The target was the cell shape determination protein CcmA from Bacteriovoracales, possibly just one domain of it.

Target sequence: MDLRDQNFTFVGIGSVIKGDIVLNGPSHICSTIEGDIQIDEKHQLTIEPQGNVQGRIRCGDLNIYGVVNGDITAQGKVKVFPTGTVKGQIVAKNINIAPGAKVNMQGHTLES

Starting nanobody, numbered sequentially along the chain: EVQLVESGGGLVQPGGSLRLSCAASGRTLSTSNMAWFRQAPGQEREFVAGIYGSNGVELYADSVRGRFTNSRDNSKNTLYLQMNSLRAEDTAVYYCAADDSSDDFLSNDEDDFDYWGQGTLVTVSS

Predicted structure:
Amino acid sequence: MDLRDQNFTFVGIGSVIKGDIVLNGPSHICSTIEGDIQIDEKHQLTIEPQGNVQGRIRCGDLNIYGVVNGDITAQGKVKVFPTGTVKGQIVAKNINIAPGAKVNMQGHTLES
Amino acid sequence: EVQLVESGGGLVQPGGSLRLSCAASGRTLSTSNMAWFRQAPGQEREFVAGIYGSNGVELYADSVRGRFTNSRDNSKNTLYLQMNSLRAEDTAVYYCAADDSSDDFLSNDEDDFDYWGQGTLVTVSS
């Protein structure tokens, strides 16, 4: 595998990023983001258990194991896992919130 | 066995209102996660609205937000859909669905629901 053909993003534990972020590839957030995240809908975005996003997320598919406080606009599926916490608004084609997740949100689904 | 029976469909003019009811019966409280789907002729079945869990978290399709309102009466195991400002594109068979889980969860994917009613037809026409 040629590493130059890899376009993934991993934001590791212990970072704090303030500002708006545009991602181009499969991405894993393990740290605090204070700002907006935009990622092309063809790429998977994952907020890992240590991840904490304070702001808006514009994406395709989104997996949430950590914390999101803000507005989510997804062109695909948002899944909140049992460890996840979401506060704010979720707009997505599909929304799945597993038992155990802490959710204080309003939501609506996009038409297919 | 859980049974779901929809009622309240009919013919209505554009701009009109209808209230659908879905009565759930059976031995479990797992029907606390309930939703409405609809299927227009020649189209896939699509999510309309749902009420989930003991907290009554609500989810709406964008096409009906602000016009349709879910409610439920847990003492009667009945889900309601108040449909206002109806449009021709709301014409469809409306289905009530429930899952077999006793846990709080939220989904708008039809594959996550175990029980389905027979449907009630809503026609919006001049």

All structures and binding effects described here were predicted by computer, and none was measured in a lab.

The first step combined two swaps in the binder's CDR3, p.Asn108Ile and p.Asp109Gly. Asn108 had hydrogen-bonded to the backbone of target Lys93 and Ile95 and rested against target Asn94 and Thr109, while Asp109 only grazed target Asn94. The pair was predicted to diminish binding sharply, so the starting design remained the incumbent, the best so far. The variant had no reliable pose from which to read contacts. Isoleucine lacks asparagine's hydrogen-bonding amide and glycine loosens a loop, but this step could not separate the two effects.

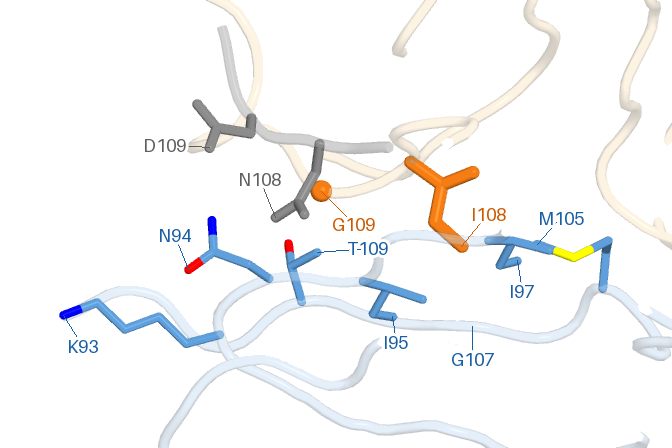
Close-up of p.Asn108Ile and p.Asp109Gly near target Lys93, Asn94, Ile95 and Thr109, with old side chains gray, new ones orange and target residues blue. These views use one predicted model apiece and draw its polar contacts as dashes; only those that persist from model to model count as bonds in the text.

Next came p.Asp112Val, at a CDR3 residue that had formed a hydrogen bond with target Asn96. By the score, the variant was about level with the incumbent, and it was not kept. Valine made no consistent contact with the target, and binder Leu59 and Asp62 stopped packing against target His108. The bond to Asn96 seemed dispensable, perhaps because water could satisfy both polar groups about as well.

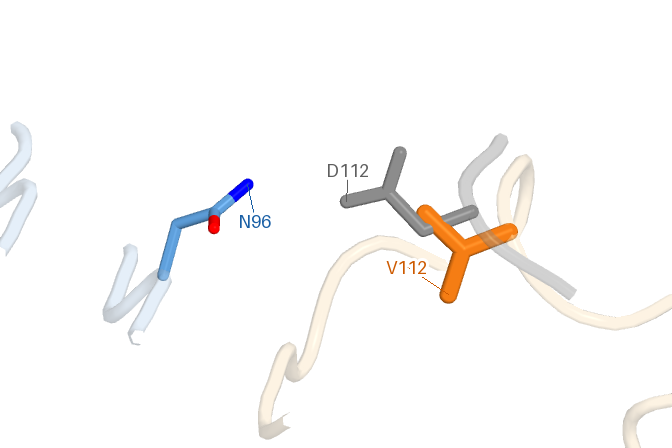
Close-up of p.Asp112Val with target Asn96.

Step three tested p.Asn108Ile alone, replacing the binder residue that bonded to the backbone of target Lys93 and Ile95. This variant was expected to be a much weaker binder and was dropped. Its placement on the target was uncertain. The isoleucine was therefore enough for a large predicted loss without the glycine, probably because a hydrocarbon side chain left target backbone groups without their hydrogen-bond partner.

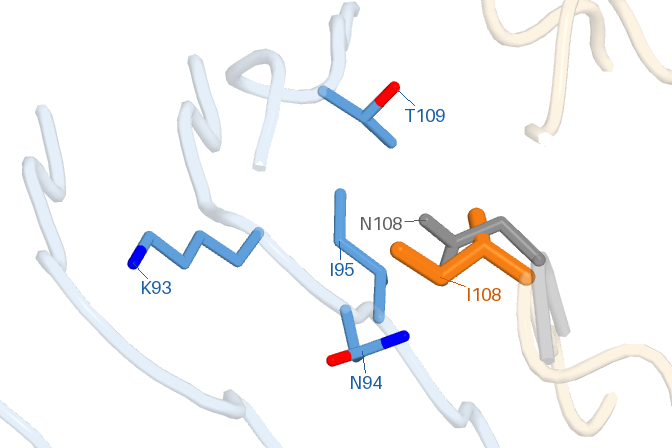
Close-up of p.Asn108Ile, overlaid on the earlier design's pose, with target Lys93, Asn94, Ile95 and Thr109.

The neighboring swap p.Ser107Thr added a methyl group to a CDR3 residue that only brushed target Ile95 and Asn96. It was inferior by the score, and serine stayed. No dependable pose emerged, so the contacts offered no explanation. Threonine branches right next to the backbone, which may have disturbed the local shape of the loop.

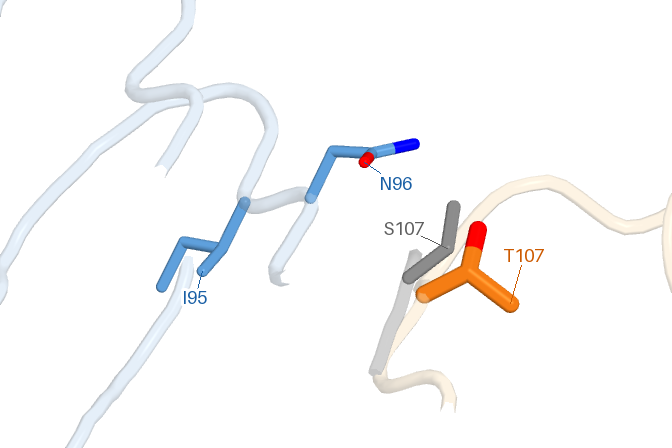
Close-up of p.Ser107Thr with target Ile95 and Asn96.

Step five, p.Asn108Asp, put a carboxylate in place of the binder amide beside target Lys93, Asn94, Ile95 and Thr109. Despite the nearly identical shape, the swap was predicted to diminish binding greatly and was discarded. Again the complex could not be modelled with confidence. Asparagine's side chain can donate hydrogen bonds to backbone carbonyls, whereas charged aspartate can only accept them. Together with the isoleucine result, this suggested that the position needed a donor.

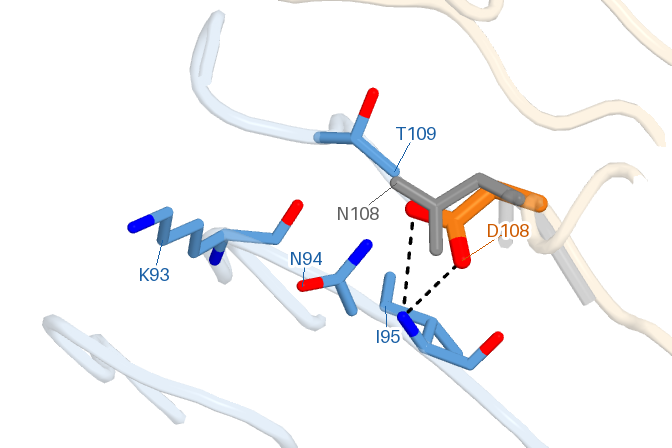
Close-up of p.Asn108Asp with target Lys93, Asn94, Ile95 and Thr109.

With p.Leu106Val, a CDR3 side chain became one carbon shorter. Leu106 had packed against target Ile95 and Ile97 and shared a backbone hydrogen bond with Ile97. The swap was predicted to boost binding, and this variant became the incumbent. Valine kept both the bond and the packing with Ile97 but gave up the contact with Ile95. Valine favors an extended backbone, so it may have steadied the pairing with this target strand while still offering a nonpolar surface.

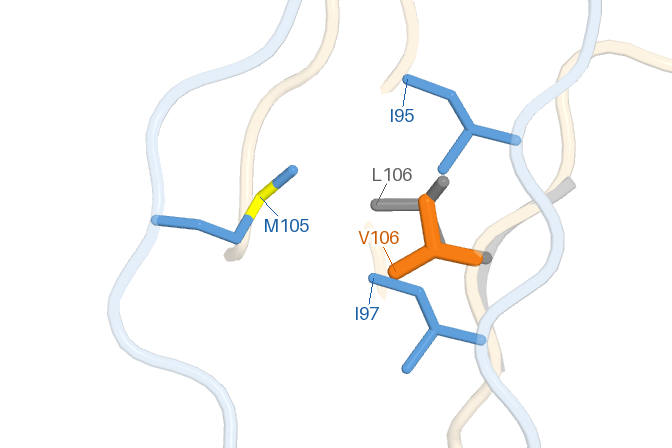
Close-up of p.Leu106Val with target Ile95, Ile97 and Met105.

Step seven was p.Ser107Phe, which placed an aromatic ring where the binder's serine had lightly touched target Ile95 and Asn96. The result was far inferior by the score, leaving the incumbent unchanged. There was no trustworthy pose to inspect. Since both threonine and phenylalanine had fared worse than serine, the loop may have had little room here, even though the serine hardly met the target.

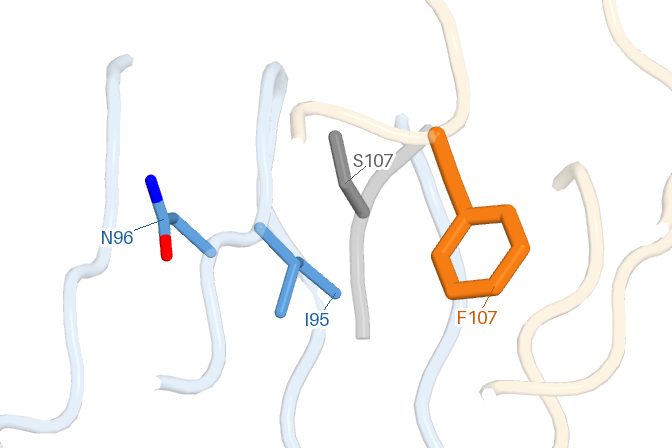
Close-up of p.Ser107Phe with target Ile95 and Asn96.

Then p.Phe105Trp enlarged the CDR3 ring that lay against Pro99, in a target loop. The tryptophan variant was expected to be a stronger binder and took over as the incumbent, with Val106 retained. Trp105 packed against the same proline and gained no new partner. Aromatic faces stack well on proline rings, and the broader indole plausibly covered this one more fully.

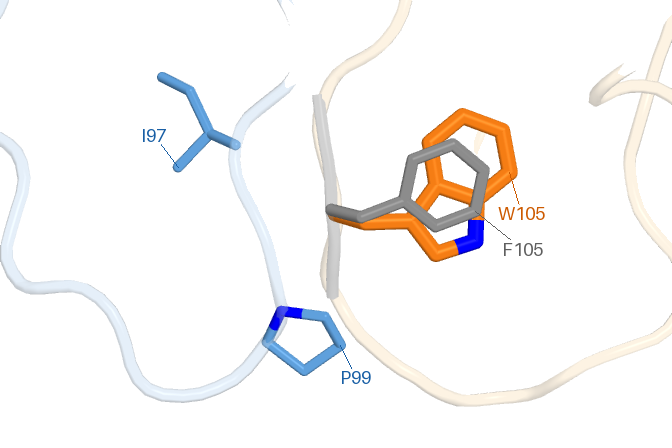
Close-up of p.Phe105Trp with target Ile97 and Pro99.

Step nine paired p.Leu59Ile in CDR2 with p.Asn108Leu in CDR3. In the incumbent, Leu59 sat against target Ile95 and Gly107, while Asn108 bonded to the backbone of target Lys93 and Ile95 and touched target Thr109. Together the swaps were predicted to diminish binding severely, and neither was carried forward. The binder had no well-defined position on the target. Losing the amide at 108 was a likely cause, given the earlier steps, so little could be concluded about isoleucine at 59.

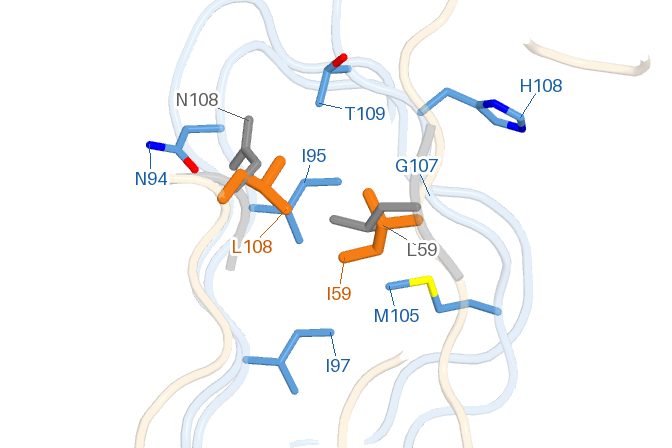
Close-up of p.Leu59Ile and p.Asn108Leu with target Asn94, Ile95, Gly107 and Thr109.

The single swap p.Leu59Val then shortened the CDR2 side chain that reached target Ile95 and Gly107. It proved markedly inferior by the score and was set aside. The modelled pose was too uncertain to interpret. One possibility was that, with CDR2 as it then stood, leucine's longer reach was needed to hold this part of the binder against the target.

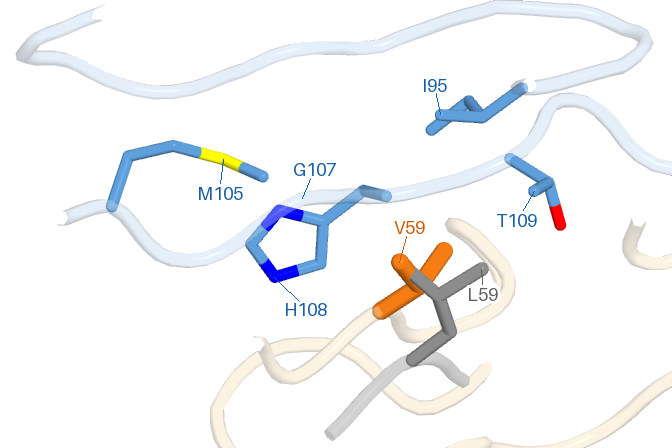
Close-up of p.Leu59Val with target Ile95, Met105, Gly107, His108 and Thr109.

Step eleven brought p.Val57Asn in CDR2 and p.Asp103Val in CDR3. Binder Val57 had made only glancing contact with target Met105, and binder Asp103 had rested on target Pro99. The combination was predicted to boost binding, so both swaps joined Trp105 and Val106 in the new incumbent.

Asn57 packed against target Val103 and Met105 and hydrogen-bonded to the Met105 backbone. Two more bonds appeared nearby, one from binder Asn55 to the backbone of target Val103 and one between the backbones of binder Glu58 and target Gly107. CDR2 thus seemed to have fastened itself along this target strand. In CDR3, the new valine still touched Pro99, and a nonpolar side chain may have suited that ring better than a charged one. Neither swap was tested alone, so the gain could not be assigned to either.

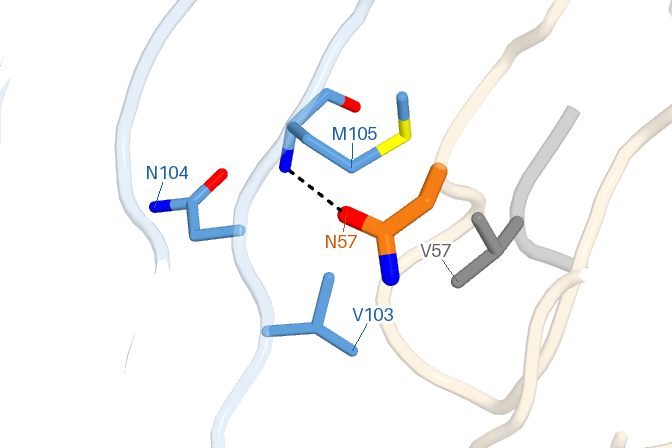
Close-up of p.Val57Asn with target Val103, Asn104 and Met105.

After that, p.Val106Arg put a long, charged side chain at the CDR3 position that packed on target Ile97 and paired with its backbone. The variant was expected to be a far weaker binder, and Val106 was kept. No credible pose was obtained. Leucine and valine had both fitted this nonpolar patch, whereas arginine would probably have had to crowd it or bury a charge there.

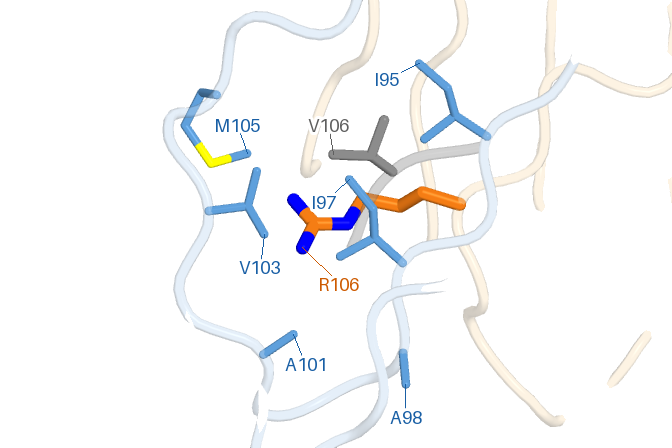
Close-up of p.Val106Arg with target Ile95, Ile97, Val103 and Met105.

Step thirteen, p.Leu59Lys, replaced a binder leucine that now touched target Ile95, Gly107, His108 and Thr109. A large drop in binding was predicted, and the incumbent held. The variant could not be placed on the target with any certainty. Lysine's charged tip is costly to shield from water, and this spot likely offered it no compensating partner.

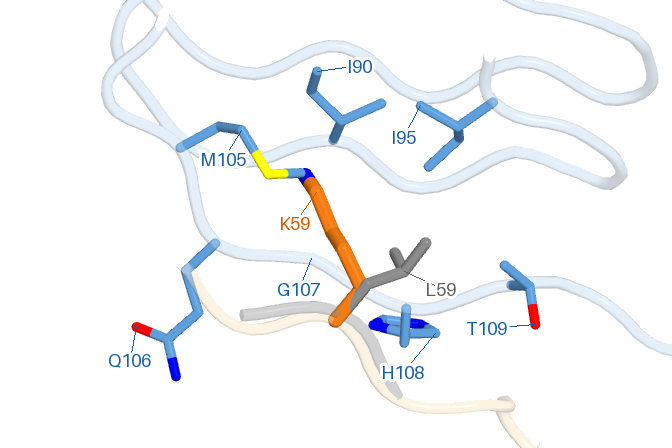
Close-up of p.Leu59Lys, overlaid on the earlier design's pose, with target Ile95, Met105, Gly107, His108 and Thr109.

The swap p.Ser107Thr was then tried in the updated binder, whose serine still only skimmed target Ile95 and Asn96. It came out greatly inferior by the score and was not adopted. This time the pose was readable, and threonine touched the same two residues just as lightly. Binder Trp105 gained contact with target Asn96, while binder Asn57 lost its packing against target Val103. The extra methyl may have shifted how the binder sat, though these small changes did not explain the size of the predicted loss.

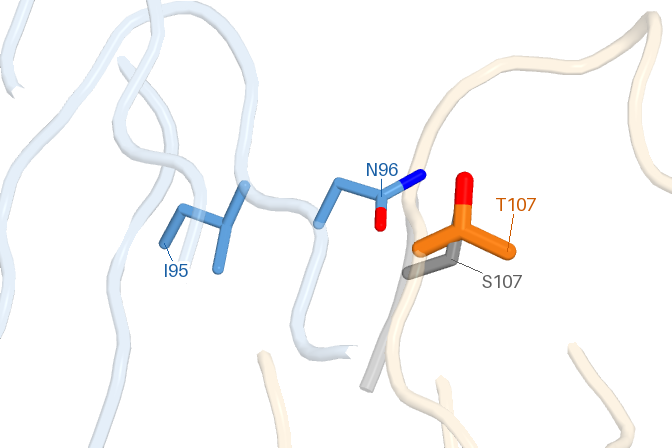
Close-up of p.Ser107Thr with target Ile95 and Asn96.

Step fifteen revisited p.Leu59Val, starting from a binder leucine in contact with target Ile95, Gly107, His108 and Thr109. Here the variant was expected to be a stronger binder, and it became the incumbent. Val59 kept the contact with Gly107, gave up the other three and picked up target Met105.

The same swap had fared very badly in step ten, and the only differences between the two backgrounds were binder Asn57 and Val103. Once CDR2 had extra hydrogen bonds to the target strand, leucine's reach may have become unnecessary, letting valine's compact shape and preference for strands pay off.

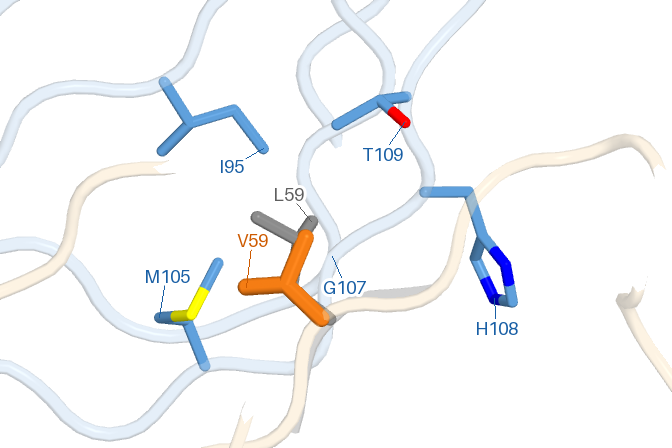
Close-up of p.Leu59Val with target Ile95, Met105, Gly107, His108 and Thr109.

With Val59 in place, p.Ser107Thr was applied again to the CDR3 serine at the fringe of target Ile95 and Asn96. It was predicted to diminish binding, and the incumbent stood. Threonine's own contacts remained marginal, and binder Asn57 once more lost its packing against target Val103. That repeated change was consistent with a small displacement spreading from CDR3 to CDR2.

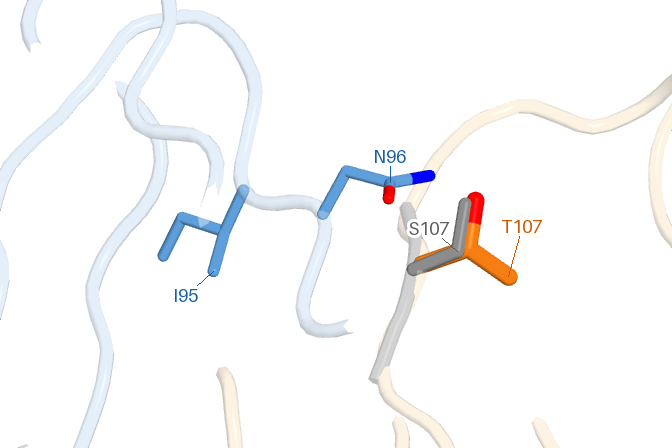
Close-up of p.Ser107Thr with target Ile95 and Asn96.

The best design overall came from step fifteen and carried p.Val57Asn, p.Leu59Val, p.Asp103Val, p.Phe105Trp and p.Leu106Val. It was expected to be a much stronger binder than the starting nanobody, and its interface was modelled with confidence.

Final sequence: EVQLVESGGGLVQPGGSLRLSCAASGRTLSTSNMAWFRQAPGQEREFVAGIYGSNGNEVYADSVRGRFTNSRDNSKNTLYLQMNSLRAEDTAVYYCAADDSSVDWVSNDEDDFDYWGQGTLVTVSS

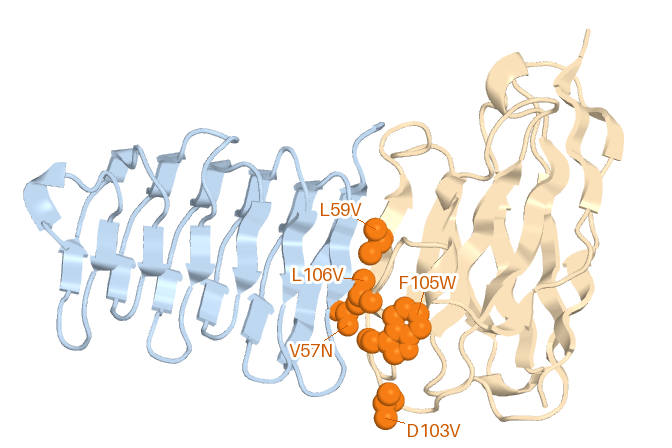
The whole final complex, with the target pale blue, the binder pale orange and side chains that differ from the start shown as orange spheres.

Overall, the predictions favored a binder that hydrogen-bonded to the backbone of two target strands. Along target Lys93 to Ile97, that meant asparagine at binder position 108, probably as a donor, and a compact nonpolar residue at 106, where valine beat leucine. Target Pro99 was best served by tryptophan at binder 105, with valine alongside at 103. Along target Val103 to Thr109, binder Asn55 and Asn57 bonded to the backbone, and binder Glu58, Tyr60 and Asp62 paired with it through their own backbones. Framework Phe47 and Arg65 added contacts with target Thr109 and His108, respectively. Binder position 59 called for a nonpolar side chain, with valine preferred only once Asn57 and Val103 were present in the binder.

The predictions argued against replacing binder Asn108 with a hydrophobic or acidic residue, putting a long positive side chain at 59 or 106, or enlarging Ser107, even by one methyl group.